The target is a carrier domain-containing protein from Pseudoalteromonas: MATRESLLDYIQQFLEERGVLLASSSLESYNFVTEGALDSFEILTLTMGIEAHFSVEVSPELLLDEKNAIVGNLVSAVLGKA

The starting binder is an antibody Fv: VH: EVQLLESGGGLVQPGGSLRLSCAASGFTLEDYNMAWVRQAPGKGLEWVSLLLGKEGGTYYADSVKGRFTISRDNSKNTLFLQMNRLRVEDTAVYFCVRFLSGGGHRFDLWGRGTLVTVSS VL: DIQMTQSPSTLSASVGDRVTMTCRASQTIYKFLAWYQQKPGKAPKLLIYQASTLQSGIPSRFSGSGSGTEFTLTISSLQPDDVATYYCQQSELLFTFGLGTKVEIK

In silico complex, binder last:
């Protein structure tokens, strides 16, 4: 079941495996697009991984909104108001 | 019907160059991510290069970086692999493949391959 | 680099047998795993992606399972048409194929 904590843990591990080391206090404000740490393939892999691991739909339209490249906003958008 | 057809393989000496072509039919190549995968005779599969559509960039295996270039010509619906400074170990059948991400990463469509032989 | 280890390298079985082969990744690839079938002189054919999703048009006797580092491809009842080499492929960090499991009829 997706929770804010479990999504943040997943994203943090994903970033760490790709060389992005963040203090937990910096994770939610991190922009994985503008910081340039993830390329286009890695962004595809992140969103697909969230879909698969948490059994949620991550709409392509979700990332058209540039604010959703910020980790905290992405997590909020995935959790939704469903 | 959806198809990929490779051409341009052949015999070349070490240090030489070849350009492989892959004609796509039944779909617009520009709308999809495309790749090259090769297989040396009697060996397994090795990914070579990826072109993400819509300005997503190009990616190369370490074994070919700096020597191979993936590209496309949208007006001809054709993918290319320019291979320079060829080595004997580049000898393989080269497959043109389509990469899909939605629902899970996969190479869902494969051409029949074209043989490249690098030999002195 | 993610290494993919397939076992066994060769598997002999009788028509009708349940056949199982494994693929192990050197680090977690979550469910970013696909299986391909290749017959001699032919291009590979996608069977399974995302560890367990059956590709359209593939017979239901093929199934995949696993996550993390260990994955299994199963053929529930081996048919003569299933004589081939089977490759796993990770897509967590670009792409790596295993060396293949060759399936034969004894």

Binder residues carry the prefix H: for the heavy chain or L: for the light chain and are numbered sequentially along each. Residues without a prefix belong to the target. All structures and changes in binding described here are computed, and none has been checked by experiment.

The site is mostly helical. Target F41 is surrounded by H:L50, H:L52, H:Y59, H:F99, H:H105, L:L94 and L:F95. Beside it, L44, T45, M48 and G49 form a largely nonpolar surface covered by H:H105 and L:F32. The edges are more polar: H:Y59 hydrogen-bonds to D39, while the light chain reaches Y10, E17 and R18. Each mutant is compared with the current lead, which at first is the starting Fv.

## Mutant 1: L:Y30->L

In CDR-L1, L:Y30 rests against Y10 and hydrogen-bonds to E17. With leucine in its place, predicted affinity decreases sharply, and the binder has no reliable placement on the target. Leucine is hydrophobic but shorter and not flat, so it probably cannot supply the surface that the aromatic ring does.

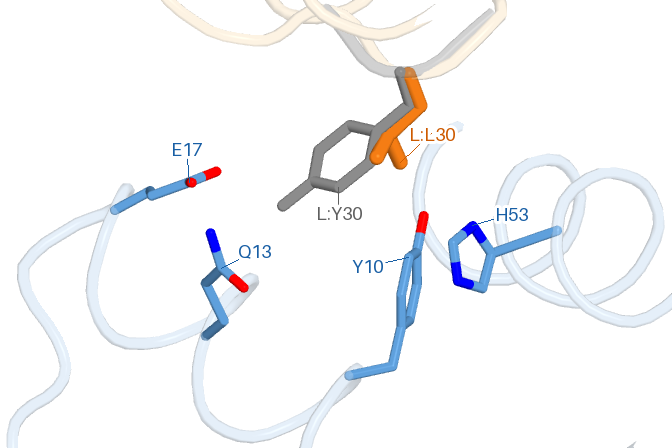
L:Y30->L overlaid on the lead's pose near Y10, Q13 and E17, with the old side chain gray, the new one orange and target residues blue. These views use one predicted model apiece and draw its polar contacts as dashes; the discussion ignores those that don't recur across predictions.

## Mutant 2: H:H105->F

H:H105 in CDR-H3 lies against F41, L44 and M48 and hydrogen-bonds to T45. Phenylalanine leaves predicted affinity about the same, and the edit is not kept. The new ring touches the same residues without the hydrogen bond, while H:L52 loses contact with F41. Nonpolar packing against T45 may offset these losses.

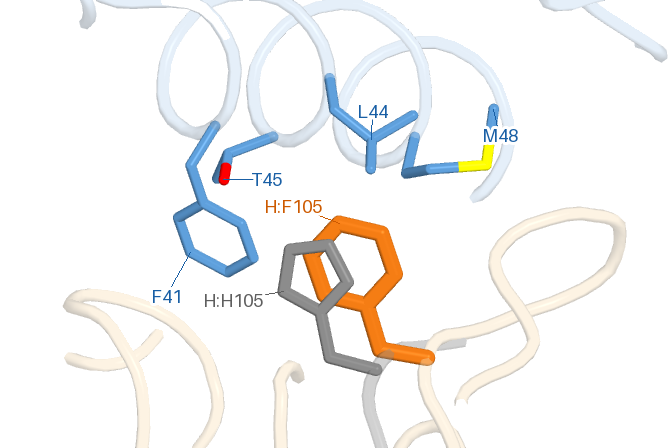
H:H105->F with target F41, L44, T45 and M48.

## Mutant 3: H:G56->A

This edit adds a methyl group to a CDR-H2 glycine that has no lasting contact with the target. The mutant is predicted to bind about as well as the current lead, which stays. Alanine makes no steady contact either, which likely explains why it matters so little.

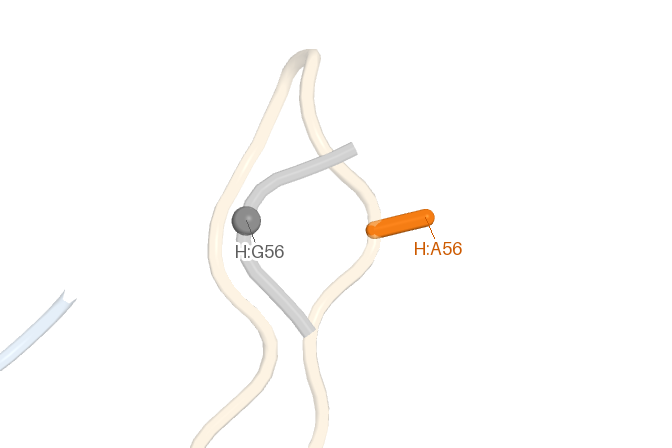
H:G56->A, with the old binder laid onto the new pose and no target residue near enough to draw.

## Mutant 4: L:L94->I

L:L94 in CDR-L3 is part of the wall around F41, and isoleucine is its isomer. Predicted affinity decreases. The modeled complex is too uncertain to show new contacts, but moving the side chain's branch closer to the backbone may spoil the fit against F41, even at equal size.

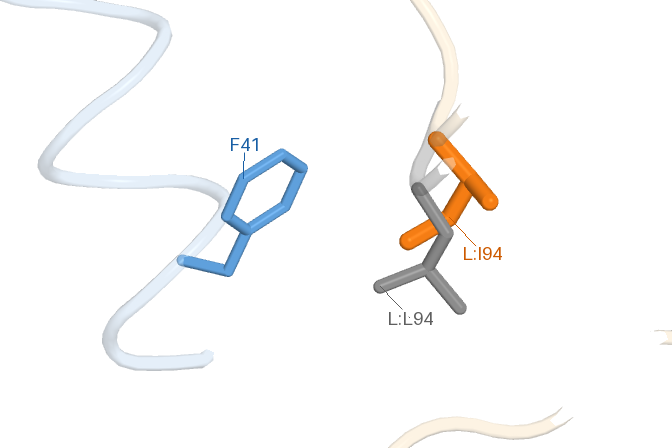
L:L94->I beside target F41.

## Mutant 5: H:G103->K

Here a long, positively charged lysine replaces a CDR-H3 glycine that only grazes M48. The mutant is predicted to bind much worse, with no well-defined binding position. Lysine may be too large for this spot, and its charge would be poorly accommodated against methionine.

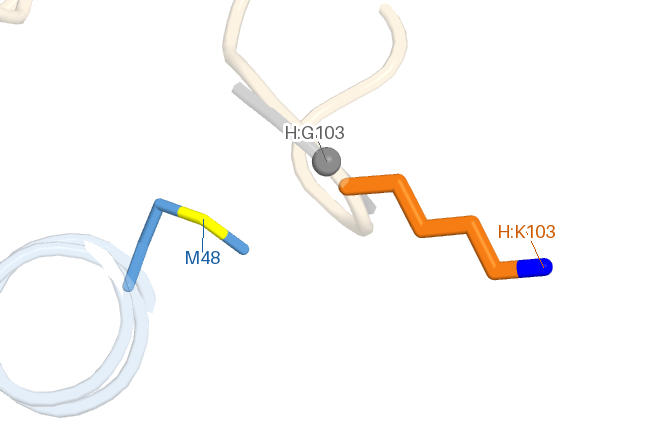
H:G103->K overlaid on the lead's pose near target M48.

## Mutant 6: L:L94->H

The leucine that contacts F41 from CDR-L3 now becomes histidine. A large decrease in predicted affinity follows, and no dependable complex emerges. A polar ring is probably a poor substitute in this hydrophobic pocket. Together with the isoleucine result, this suggests that both shape and polarity matter here.

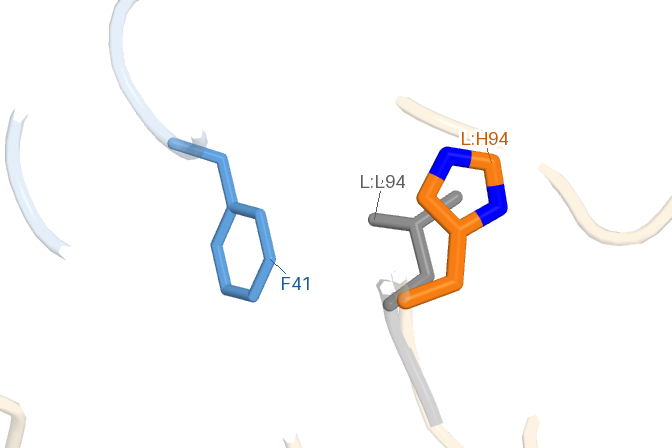
L:L94->H overlaid on the lead's pose beside target F41.

## Mutant 7: H:G103->I, H:G104->P and L:L94->Y

Both CDR-H3 glycines brush M48, and L:L94 sits against F41. With all three replaced, predicted affinity decreases steeply and the interface is unresolved. Isoleucine and proline could restrict a loop that needs glycine's flexibility, and tyrosine could crowd F41, but their effects cannot be separated.

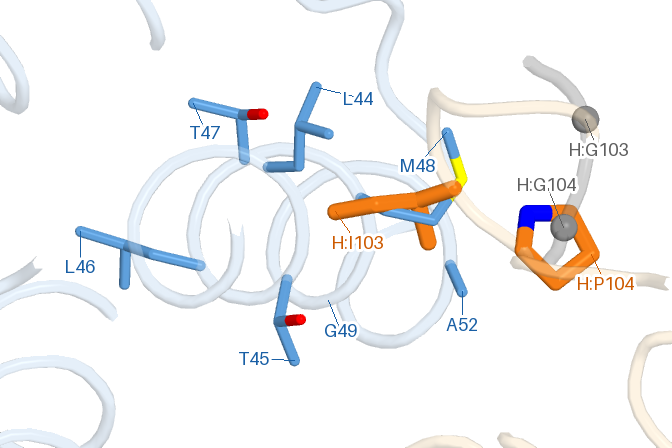
H:G103->I and H:G104->P overlaid on the lead's pose, with target L44 through G49 and A52.

## Mutant 8: H:G102->R, L:Y30->N and L:F32->Y

H:G102 in CDR-H3 makes glancing contact with M48. In CDR-L1, L:Y30 meets Y10 and E17, and L:F32 covers T45, M48 and G49. This combination is predicted to bind far worse and yields no trustworthy structure. Possible causes include a bulky charge near M48, the missing ring at L:30, and a hydroxyl pushed against a mostly nonpolar surface.

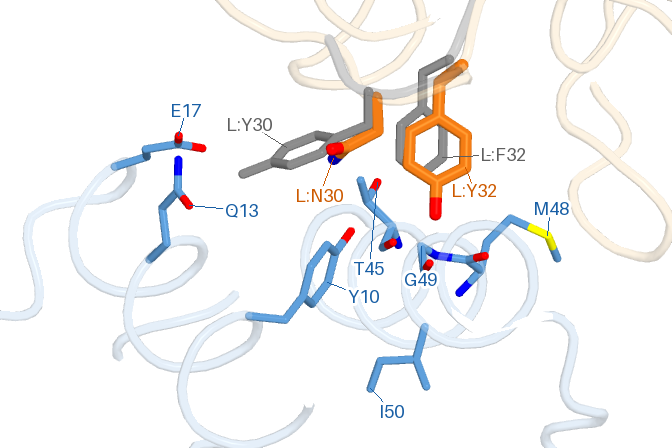
L:F32->Y and L:Y30->N overlaid on the lead's pose near target Y10, E17, T45, M48 and G49.

## Mutant 9: H:G56->F, H:G104->P and L:L93->N

The replaced residues touch little: H:G56 has no steady partner, H:G104 skims M48, and L:L93 in CDR-L3 just reaches R18. Predicted affinity decreases greatly, leaving the binder's position uncertain. The old contacts do not explain so large an effect. Proline, shared with mutant 7, may distort CDR-H3, though it is not tested alone.

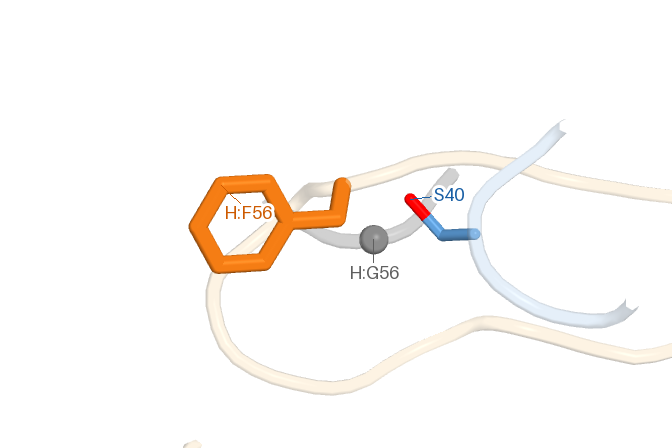
H:G56->F overlaid on the lead's pose near target S40.

## Mutant 10: H:G104->D

Aspartate replaces the CDR-H3 glycine at H:104, on the fringe of M48. The mutant is predicted to bind worse, and its contacts cannot be assigned reliably. A carboxylate may be costly to shield from water beside methionine, or the loop may need a backbone shape that favors glycine.

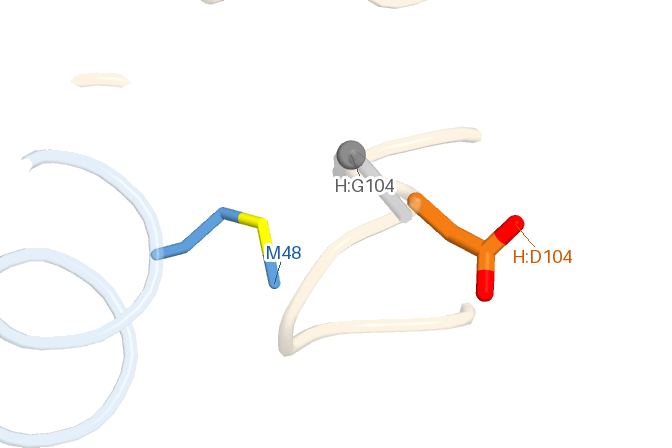
H:G104->D overlaid on the lead's pose near target M48.

## Mutant 11: H:L52->Q, H:G104->D and L:S91->L

H:L52 in CDR-H2 presses against S40 and F41. H:G104 lightly contacts M48, as L:S91 in CDR-L3 does F41 and T45. The decrease in predicted affinity is large, with no settled binding mode. The aspartate is already unfavorable alone, and a polar glutamine or a bulkier leucine near F41 may add to the cost.

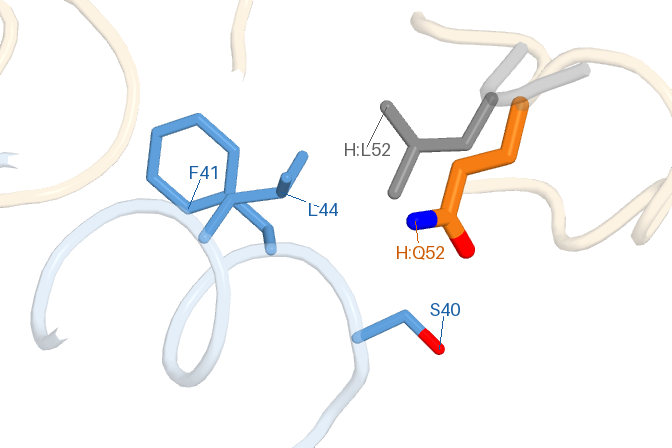
H:L52->Q overlaid on the lead's pose with target S40, F41 and L44.

## Mutant 12: H:G56->E, H:Y59->F and L:E92->L

H:G56 has no regular contact, whereas its CDR-H2 neighbor H:Y59 lies against D39 and F41 and hydrogen-bonds to D39 and the backbone of S40 and F41. L:E92 in CDR-L3 sits near the like-charged E17 and holds R18 through a salt bridge and a backbone hydrogen bond.

Predicted affinity decreases, and no clear interface is modeled. Removing the tyrosine hydroxyl and the charge that pairs with R18 plausibly weakens both polar edges, although no single edit can be blamed.

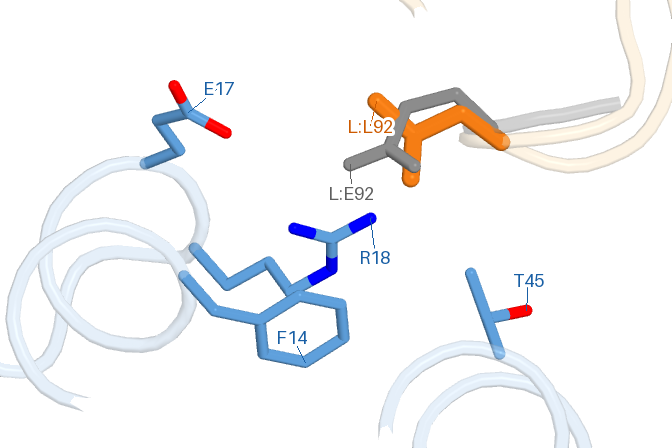
L:E92->L overlaid on the lead's pose with target F14, E17, R18 and T45.

## Mutant 13: L:Y30->N

Asparagine, this time alone, replaces the CDR-L1 tyrosine that contacts Y10 and E17. The mutant is predicted to bind worse and cannot be placed with confidence. Asparagine can form hydrogen bonds but, like leucine, lacks the ring's reach and broad face, which again suggests a need for an aromatic side chain.

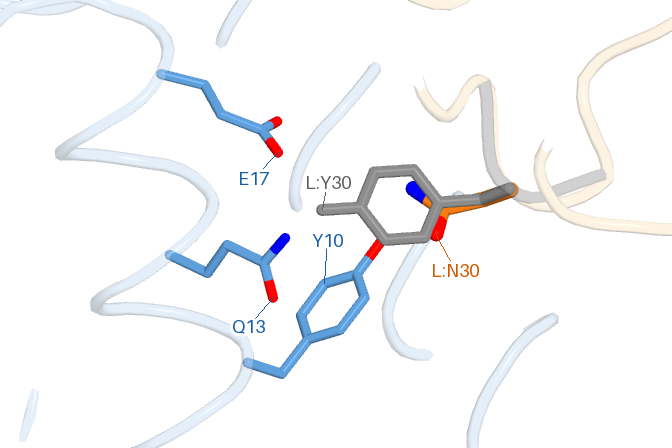
L:Y30->N overlaid on the lead's pose near target Y10, Q13 and E17.

## Mutant 14: H:G56->N

A polar amide is added at the CDR-H2 glycine that has no steady partner. Predicted affinity is essentially unchanged, so the current lead remains. Like alanine, asparagine forms no persistent contact, suggesting that this position lies outside the working interface.

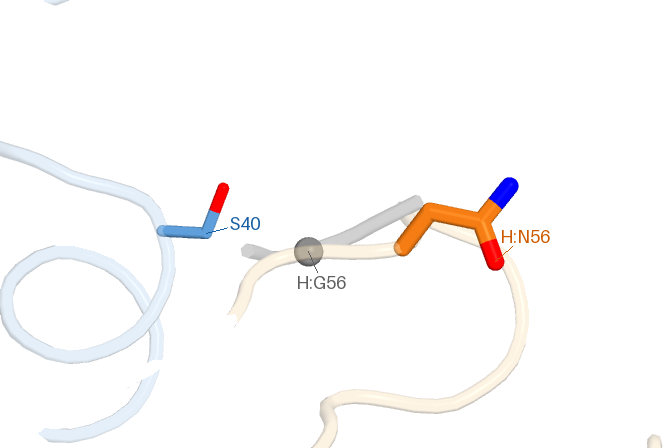
H:G56->N with target S40.

## Mutant 15: H:H105->V

Valine replaces the CDR-H3 histidine that spans F41, L44, T45 and M48. Predicted affinity decreases sharply, and the complex is poorly defined. Since phenylalanine is tolerated here, losing the T45 hydrogen bond is unlikely to be the whole cause. A short, branched side chain probably cannot cover this surface as a ring does.

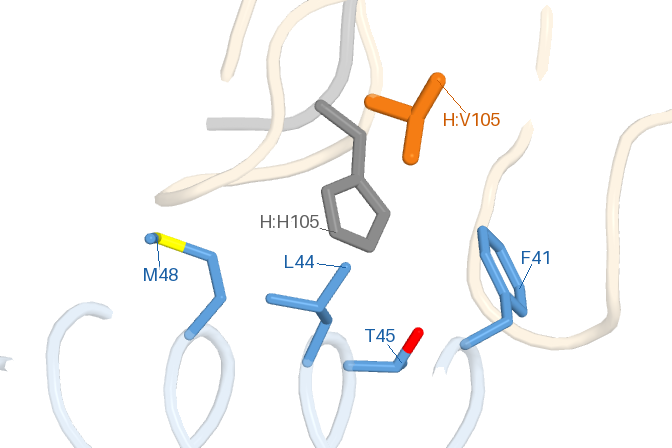
H:H105->V overlaid on the lead's pose with target F41, L44, T45 and M48.

## Mutant 16: H:F99->D, H:G103->M and H:H105->N

All three edits fall in CDR-H3, where H:F99 contacts F41, H:G103 grazes M48, and H:H105 stretches from F41 to M48. The mutant is predicted to bind much worse, without a credible bound arrangement. Trading two rings for small polar groups, one of them charged, likely dismantles part of the F41 pocket. The methionine's share is unknown.

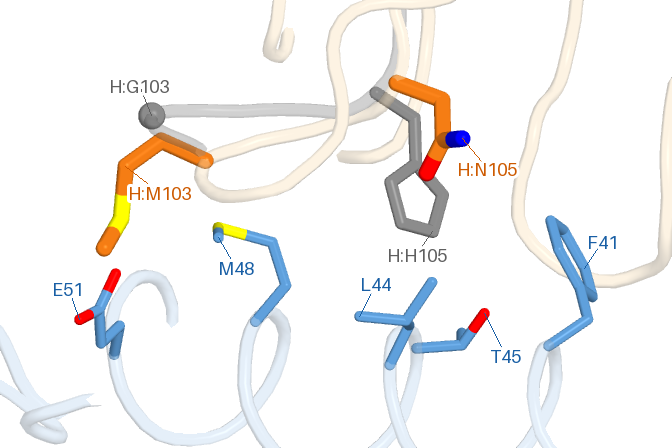
H:H105->N and H:G103->M overlaid on the lead's pose with target F41, L44, T45, M48 and E51.

## Mutant 17: L:S91->N

L:S91 in CDR-L3 has only marginal contact with F41 and T45, and asparagine is somewhat larger while still polar. Predicted affinity increases greatly, and this mutant becomes the current lead.

The contacts do not explain the gain. L:N91 merely brushes F41, while L:Y30 loses its packing with Y10 and L:E92 loses its backbone hydrogen bond to R18. The amide might help to organize the binder's own loops, but that is conjecture.

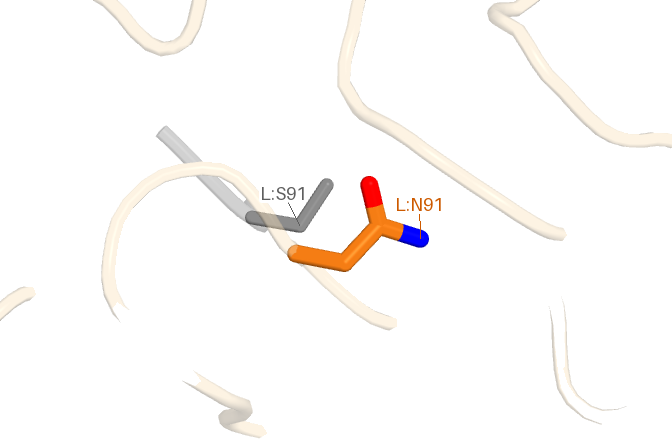
L:S91->N, with no target residue near enough to draw.

## Mutant 18: H:G103->A, L:Y30->F and L:E92->D

These edits are made on top of L:S91->N. In that lead, H:G103 skims M48 and E51, L:Y30 leans on E17 and hydrogen-bonds to it, and L:E92 forms a salt bridge with R18 close to E17. The mutant is predicted to bind better, and all three edits are carried forward.

L:F30 gives up the bond to E17 and nestles against Y10, Q13 and F14. L:D92 keeps the salt bridge and restores the backbone hydrogen bond to R18, though it remains near the negative charge of E17. H:A103 touches M48 only lightly. Elsewhere, L:Q27 gains a hydrogen bond to E17, L:L93 gains contact with E17, and H:H105 adds packing against T45. The light chain may fit this edge more closely with a plain ring and a shorter acid, but the credit belongs to the edits as a group.

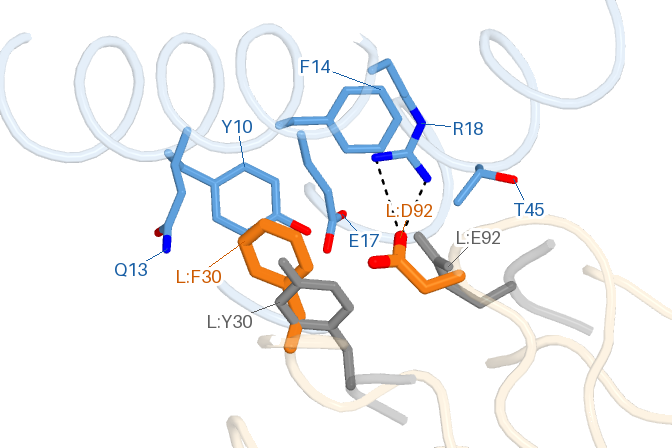
L:E92->D and L:Y30->F with target Y10, Q13, F14, E17, R18 and T45.

## The final design and what the target favors

Mutant 18 is the best design overall: VH: EVQLLESGGGLVQPGGSLRLSCAASGFTLEDYNMAWVRQAPGKGLEWVSLLLGKEGGTYYADSVKGRFTISRDNSKNTLFLQMNRLRVEDTAVYFCVRFLSGAGHRFDLWGRGTLVTVSS VL: DIQMTQSPSTLSASVGDRVTMTCRASQTIFKFLAWYQQKPGKAPKLLIYQASTLQSGIPSRFSGSGSGTEFTLTISSLQPDDVATYYCQQNDLLFTFGLGTKVEIK

It carries H:G103->A, L:Y30->F, L:S91->N and L:E92->D and is predicted to bind far better than the starting Fv. Its interface, modeled with moderate confidence, also has H:S101 against L44 and L:Q50 against M48 and A52.

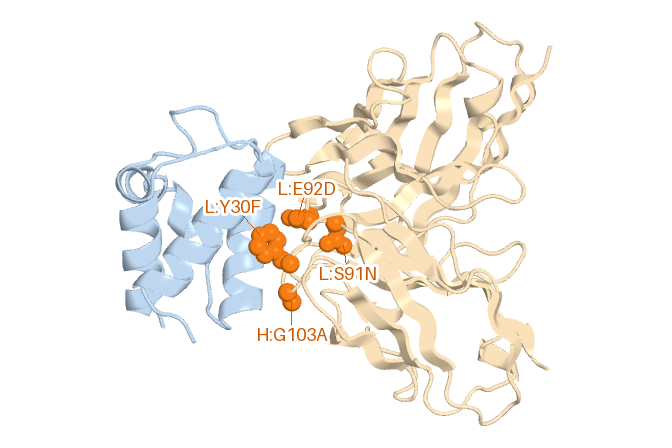
The final complex, with the target pale blue, the binder pale orange and side chains that differ from the start as orange spheres.

The predictions favor a hydrophobic pocket around F41, built from H:L50, H:L52, H:F99, L:L94 and L:F95, with H:Y59 supplying hydrogen bonds at its rim. At L:94, leucine is preferred to both isoleucine and histidine. The adjoining surface around T45 and M48 appears to suit flat rings: histidine or phenylalanine at H:105, alongside L:F32.

On the edge formed by Y10, F14, E17 and R18, the favored designs have an aromatic ring at L:30 and an acid at L:92 to pair with R18. Asparagine at L:91 is the one edit that raises predicted affinity on its own, despite making little contact, while alanine or asparagine at H:56 makes little difference.

Near M48, the predictions favor keeping the CDR-H3 glycine stretch small and uncharged, with alanine acceptable at H:103. They argue against charged side chains at H:103 or H:104, against removing the rings at L:30 and H:105, and, less certainly, against proline in that loop or polar replacements for the hydrophobic residues enclosing F41.